# Fitting a helical minibinder to the loops of VirB7

The target is VirB7, a putative lipoprotein of a bacterial type IV secretion system. All structures and binding effects described here are computed predictions, and none is measured.

Target sequence: MKKILMYLVATIALAGCATRQISADQAQPVPTDRVFAFNTAGDGASGQLVVTRDVGAVGGACPLALYIDGTLAAHLRRGESVTLTVPAGSRIVSASFAGKGLCKWGDESAHRREISHMVTAGNKTSIRLALAHDGLIQVSPTAF

Starting binder, 64 residues: NPESQIERDILAFIRQMDLLFRRMVRRYFARVAAGKPDPEADREDPEQYLEQYEEFVRYLRAQQ

Predicted complex (target, then binder):
């Protein structure tokens, strides 16, 4: 019983991310032609949101489309980072695959991931974009 | 260690290519079964599959 449960737990742990986190200062900046919104402050209080995409083999030819409250903000390729100026408050940060052919999986909602993330006025917070072994996108807060 | 990292990347890539190949085949035969040909998808799906391979080769070269 305990040995079987230990194997099940170990199996679940091995199903984690297929990509590796890097810090924003180790990443390449997203070029300006792939930053579509949140590059300047709007009306009201705002904070900085740093979004960094993992390195590694999975999904390399498919950019990730990053959305803030449903507005397309940027396309991130592997190992890229973007700093956005985002209205303060609870924001919905989501990512989905972008690109042609096999990067498009019918309904975009089938492969979108999203979280609620607090943006604090005058502060900087960070988000990690990762890919699991099965190609599922993971969006998570990070200190890096 | 860089060699272990390269090996993990290769294994992850092999798994990804299997998943993409299966998806490409399923998409193709679904169109055939429905009698709804899609020449753009017939062109784009293999092109994207090959692009994943070519991008991975470029990625590995950048690690050297």
């Amino acid at each position: 019983m305990k040995k079987i449960l230990m194997y099940l737990v170990a199996t679940i742990a091995l199903a984690g991310c297929a990509t590796r986190q890097i810090s924003a200062d180790q990443a390449q900046p997203v070029p300006t032609d792939r930053v579509f919104a949140f590059n300047t402050a709007g009306d009201g209080a705002s904070g900085q949101l740093v979004v960094t995409r993992d390195v590694g083999a999975v999904g390399g030819a498919c950019p990730l489309a990053l959305y803030i409250d449903g507005t397309l903000a940027a396309h991130l390729r592997r190992g890229e980072s973007v700093t956005l100026t985002v209205p303060a408050g609870s924001r919905i940060v989501s990512a989905s695959f972008a690109g042609k052919g096999l990067c498009k999986w019918g309904d975009e909602s089938a492969h979108r991931r999203e979280i609620s993330h607090m943006v604090t006025a005058g502060n900087k917070t960070s988000i990690r974009l990762a890919l699991a072994h099965d190609g599922l996108i993971q969006v998570s807060p990070t200190a890096f | 260690n860089p060699e272990s990292q390269i090996e993990r990347d290769i294994l992850a890539f092999i798994r990804q290519m299997d998943l993409l190949f299966r998806r490409m085949v399923r998409r193709y035969f679904a169109r055939v079964a429905a009698g709804k040909p899609d020449p753009e998808a017939d062109r784009e799906d293999p092109e994207q599959y090959l692009e994943q391979y070519e991008e991975f080769v470029r990625y590995l070269r950048a690690q050297q």

The binder lays two helices against glycine-rich target loops. On the first helix, Asp9 forms a salt bridge with target Arg20, Gln16 reaches target Val58 and Gly59, and Leu20, Arg23 and Met24 gather around target Leu102. The second helix meets that same leucine through Asp45, Gln48 and Tyr49, then follows the target's Gly56 to Ala61 loop with Glu51, Gln52, Glu55, Phe56 and Tyr59.

Each step applies its swaps to the incumbent, the best design so far, and is judged against it.

## Step 1: E44Y and F56L

On the binder's second helix, Glu44 rests against target Lys100 and Phe56 against target Ala57. With tyrosine and leucine in their places, the design underperforms in silico and is set aside. No reliable pose emerges, so contacts cannot explain the loss.

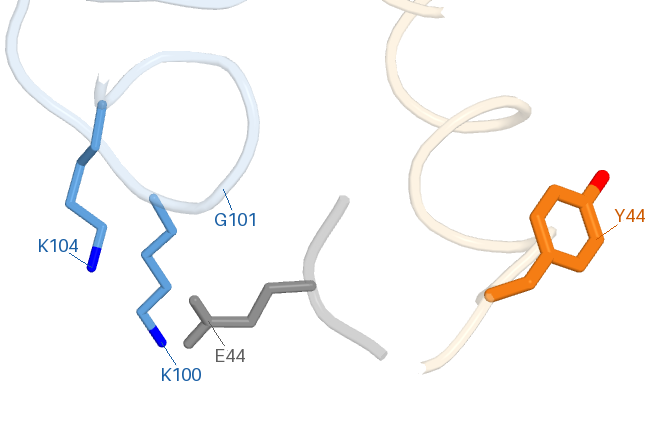
E44Y beside target Lys100, Gly101 and Lys104, with the old side chain gray, the new one orange and target residues blue. These views use one predicted model apiece and draw its polar contacts as dashes; only those that persist from model to model count as bonds in the text.

## Step 2: E55Y

Binder Glu55 lies against target Gly60 and Ala61 and forms a salt bridge with target Arg78. Tyrosine is disfavored by the calculation, and the starting design stays. The variant's placement is uncertain, but a bulky ring may fit poorly so close to the loop.

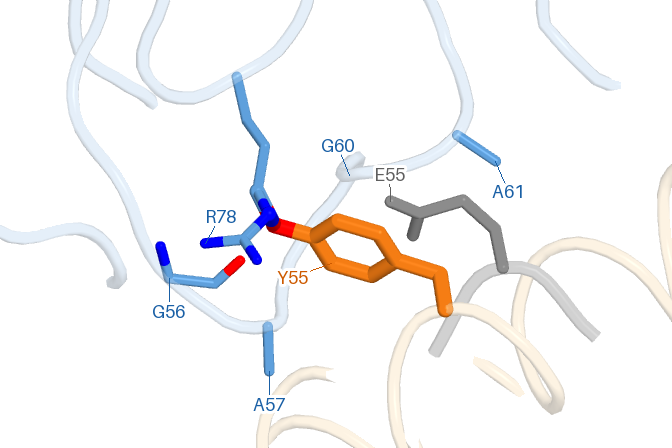
E55Y near target Gly60, Ala61 and Arg78.

## Step 3: D9W and Q48E

Binder Asp9 pairs with target Arg20, while Gln48 touches target Leu102 and Cys103. Predicted affinity falls steeply, and neither swap is kept. There is no dependable structure; removing the salt bridge and placing a charge against the loop are both plausible costs.

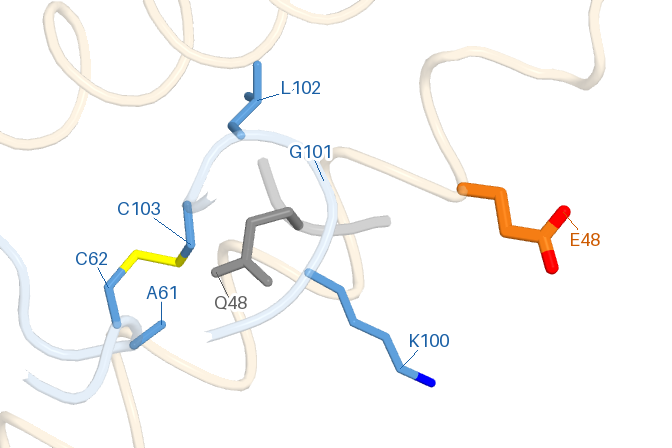
Q48E near target Lys100, Leu102 and Cys103.

## Step 4: Q52E and E55S

Binder Gln52 hydrogen-bonds to the backbone of target Ala61, and Glu55, a helical turn away, pairs with target Arg78. The modelled interface improves, and both swaps enter the incumbent.

Glu52 now bonds to the backbone of target Gly59, Gly60 and Ala61, and Ser55 trades the salt bridge for hydrogen bonds to target Arg78. Elsewhere, binder Arg23 gains backbone bonds to target Leu102 and Lys104, while Tyr59 loses its bond to target Gly56. A carboxylate probably suits the loop because it can accept hydrogen bonds from successive backbone NH groups, though this step cannot divide the credit.

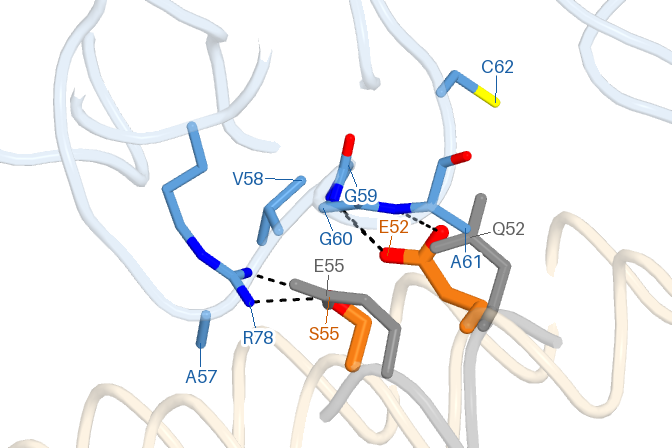
Q52E and E55S with target Gly59, Gly60, Ala61 and Arg78.

## Step 5: Q5W and Q48E

In the incumbent, Gln5 leans on target Arg20 and Gln48 on target Lys100 and Cys103. The variant is far inferior by the score and is dropped, with no trustworthy pose. Glu48 has now accompanied two large losses, which casts suspicion on it, although each also involves a new tryptophan.

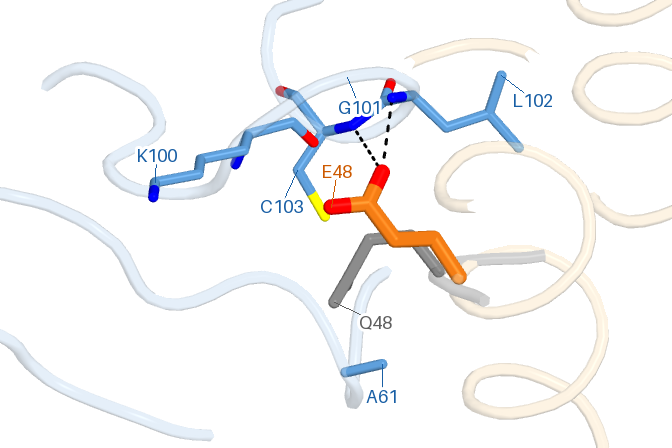
Q48E alongside the target loop from Lys100 to Cys103.

## Step 6: Q16A and L20F

Binder Gln16 touches target Val58 and bonds to the backbone of target Gly59; Leu20 only grazes target Leu102. The modelled interface deteriorates, so the incumbent stands.

Ala16 keeps the valine contact but loses the hydrogen bond, and Phe20 reaches target Leu102 and Trp105. Binder Glu44 meanwhile loses its links to target Gly101 and Lys104. The added hydrophobic contact apparently fails to repay these polar losses.

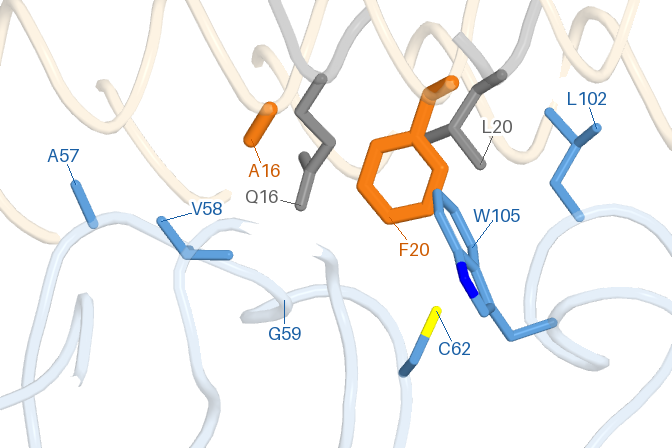
Q16A and L20F with target Val58, Gly59, Leu102 and Trp105.

## Step 7: F56L

Binder Phe56, which covers target Ala57, now changes alone. Predicted affinity drops sharply, and phenylalanine stays. The complex cannot be modelled with confidence, but since leucine is also hydrophobic, the ring's size or shape probably matters, either against the target or within the binder's fold.

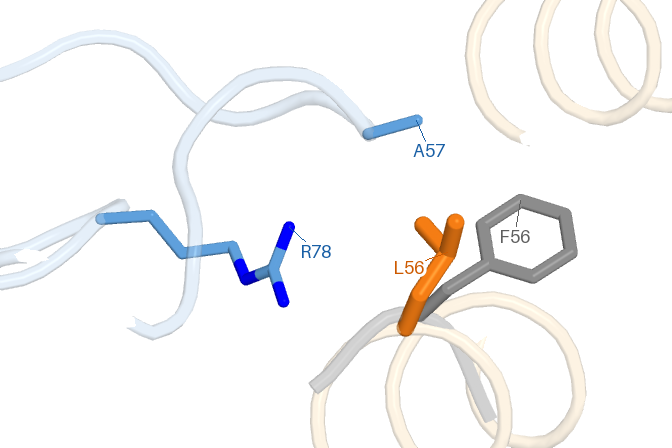
F56L next to target Ala57 and Arg78.

## Step 8: A12L and Y59N

Binder Ala12 brushes target Val58 and His133. Binder Tyr59 hydrogen-bonds to target Arg20 and lies across target Gly56, Ala57 and Arg78. The calculation strongly disfavors the pair, which is discarded without a settled pose. Asparagine may be too short to replace the tyrosine, or leucine may crowd the interface.

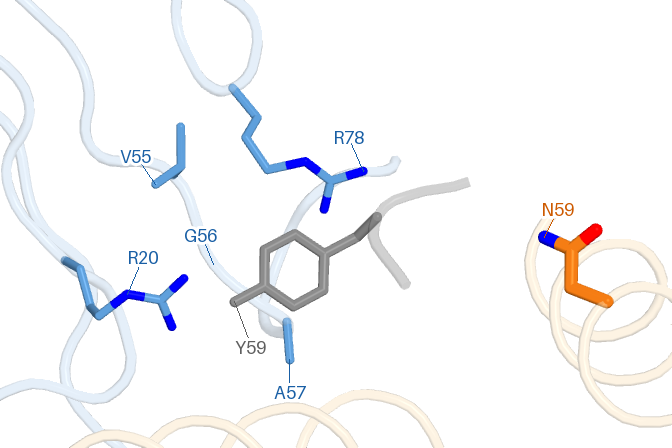
Y59N among target Arg20, Gly56, Ala57 and Arg78.

## Step 9: F13N and Q48S

Binder Phe13 makes only marginal contact with target Ala57, and Gln48 sits against target Lys100 and Cys103. This variant outperforms the incumbent in silico and replaces it.

Ser48 hydrogen-bonds to the backbone of target Leu102, while Asn13 still scarcely reaches target Ala57. Binder Leu20 closes on the target leucine, though Arg23 and Glu44 give up bonds to the target backbone. A short polar side chain at position 48 may suit the loop, but neither swap is tested alone.

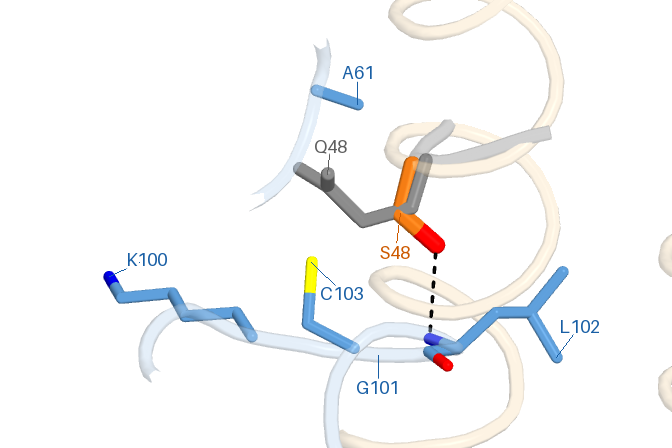
Q48S with target Lys100, Leu102 and Cys103.

## Step 10: N13D and E51K

Binder Asn13 lies at the fringe of target Ala57, and Glu51 rests on target Ala61. The result is much inferior by the score and is not retained. No clear pose is available to explain it; either change of charge might disturb the surroundings of binder Glu52.

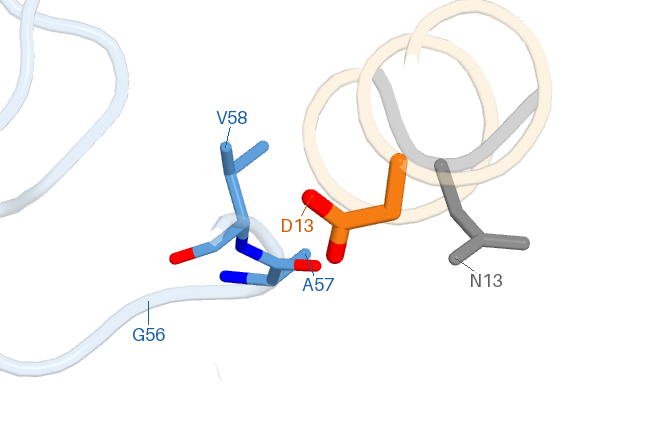
N13D beside target Gly56, Ala57 and Val58.

## Step 11: Q16L and R27F

Binder Gln16 contacts target Val58, while Arg27 touches target Leu102 and bonds to the backbone of target Lys104. The hydrophobic pair underperforms badly in silico and is rejected. Its geometry is unresolved, but phenylalanine cannot donate arginine's side-chain hydrogen bond, which may contribute.

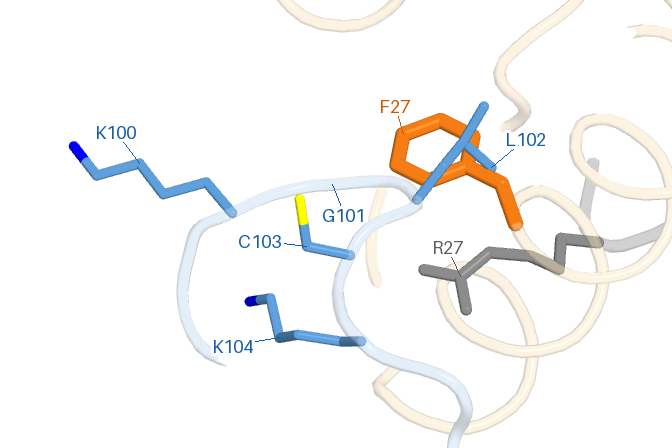
R27F near target Leu102 and Lys104.

## Step 12: Q16Y

Binder Gln16, still against target Val58, becomes tyrosine. Predicted affinity rises, and the swap is carried forward.

Tyr16 covers both target Val58 and Gly59. Binder Asn13, Arg23 and Ser55 gain bonds to the backbone of target Ala57, Lys104 and Gly60, respectively, while Leu20 eases away from target Leu102. A flat ring plausibly suits the backbone that glycine leaves exposed, and may help seat both helices.

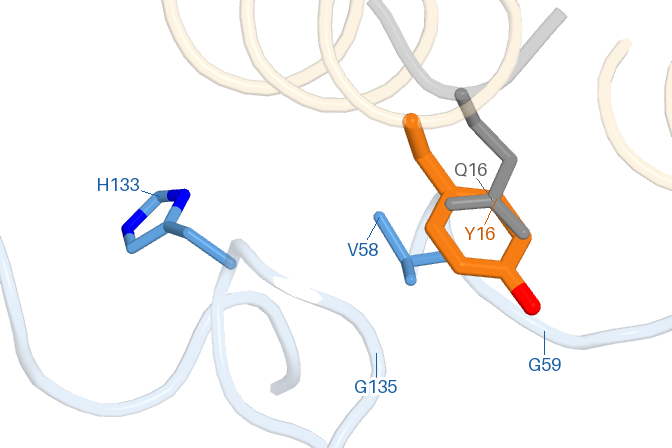
Q16Y with target Val58, Gly59 and His133.

## Step 13: E52Q

Binder Glu52, bonded to the target backbone from Gly59 to Ala61, reverts to glutamine. The modelled interface deteriorates markedly, so glutamate remains.

Gln52 still touches target Gly59 and Ala61 but bonds only to the latter, and binder Asn13 loses its bond to target Ala57. Because glutamine and glutamate are nearly the same size, this single swap points to the carboxylate as the important feature.

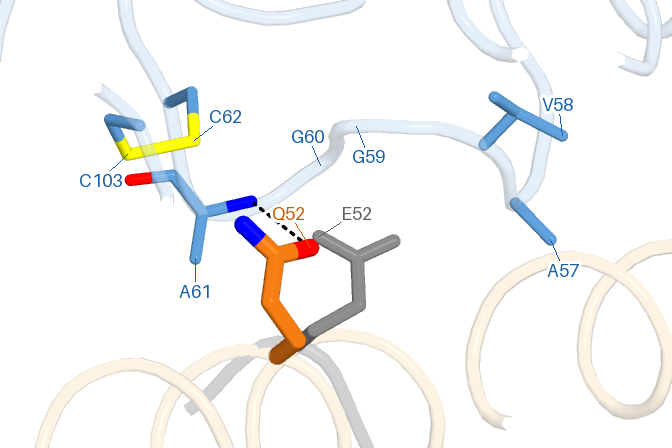
E52Q against target Gly59, Gly60 and Ala61.

## Step 14: Q5Y and R23F

Binder Gln5 touches target Arg20; Arg23 lies against target Trp105 and bonds to the backbone of target Leu102 and Lys104. The aromatic pair is heavily disfavored by the calculation and left behind. With no credible pose, the loss of arginine's hydrogen bonds is only a possible cause.

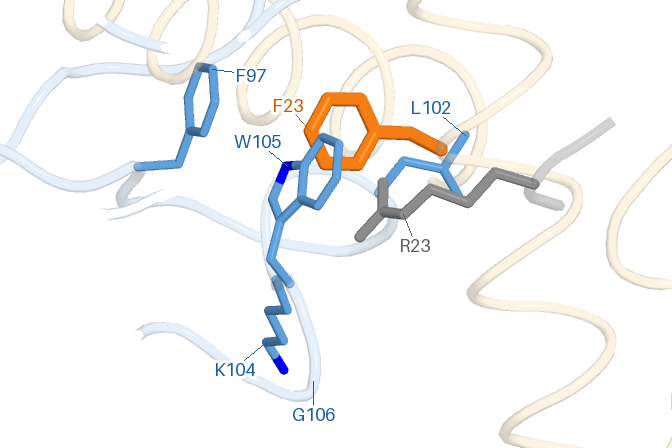
R23F near target Leu102, Lys104 and Trp105.

## Step 15: L20F and Y59F

Binder Leu20 skims target Leu102, while Tyr59 bonds to target Arg20 and touches target Val55, Gly56, Ala57 and Arg78. Predicted affinity falls a long way, and the incumbent holds. The binding mode is uncertain. The missing hydroxyl may matter, but Phe20 also figures in the loss at step 6.

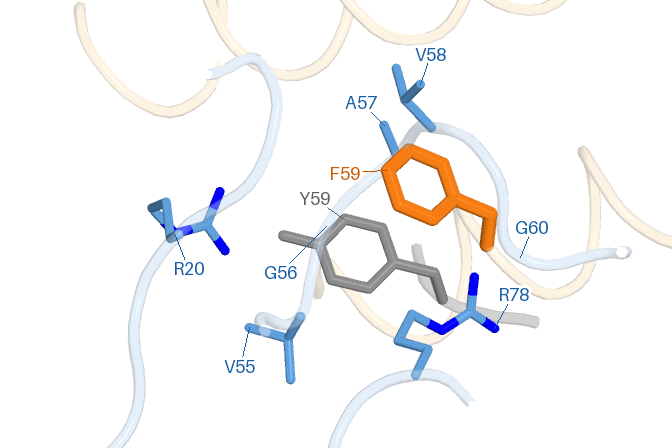
Y59F among target Arg20, Val55, Gly56 and Arg78.

## Step 16: S48V and E52V

Binder Ser48 and Glu52 both bond to target backbone, the former at Leu102 and the latter from Gly59 to Ala61. The double swap proves far inferior by the score and is not adopted.

Val48 touches target Lys100, Leu102 and Cys103, and Val52 touches target Ala61, but the hydrogen bonds at both positions vanish. Nonpolar contact seems a poor substitute along these loops.

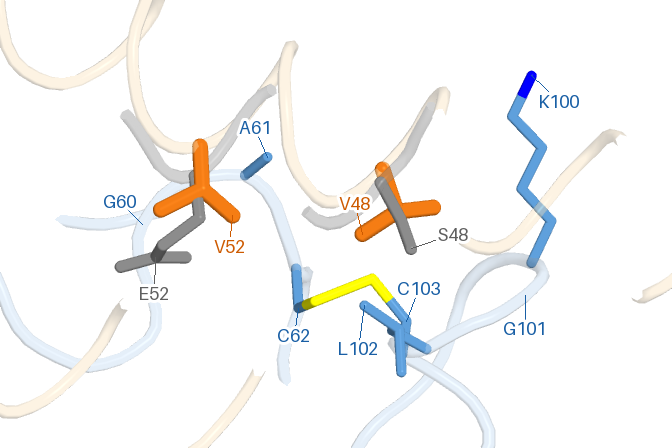
S48V and E52V with target Ala61, Lys100, Leu102 and Cys103.

## The resulting design

The best design is that of step 12. It carries F13N, Q16Y, Q48S, Q52E and E55S, far outperforms the start in silico, and has a confidently predicted interface.

Final sequence: NPESQIERDILANIRYMDLLFRRMVRRYFARVAAGKPDPEADREDPESYLEEYESFVRYLRAQQ

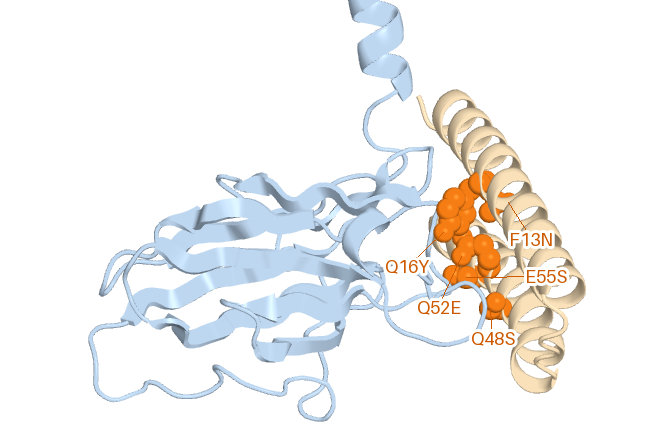
The final complex, with the target pale blue, the binder pale orange and side chains that differ from the start as orange spheres.

## What this target wants from a binder

The predictions favor a binder that hydrogen-bonds to exposed loop backbone and sets aromatic rings against it at particular places. Single swaps give the firmest evidence: binder position 52 prefers glutamate facing target Gly59 to Ala61, position 16 tyrosine over target Val58 and Gly59, and position 56 phenylalanine against target Ala57.

Paired swaps suggest, less certainly, small polar residues at binder positions 13, 48 and 55. They also support keeping binder Arg23 and Arg27 for the target backbone around Leu102 and Lys104, and binder Asp9 and Tyr59 for target Arg20.

The calculations disfavor neutralizing binder Glu52, shrinking Phe56 to leucine and placing tyrosine at position 55, while Glu48 and Phe20 remain suspect. More broadly, they weigh against exchanging hydrogen-bonding side chains for purely hydrophobic ones, even where that adds packing.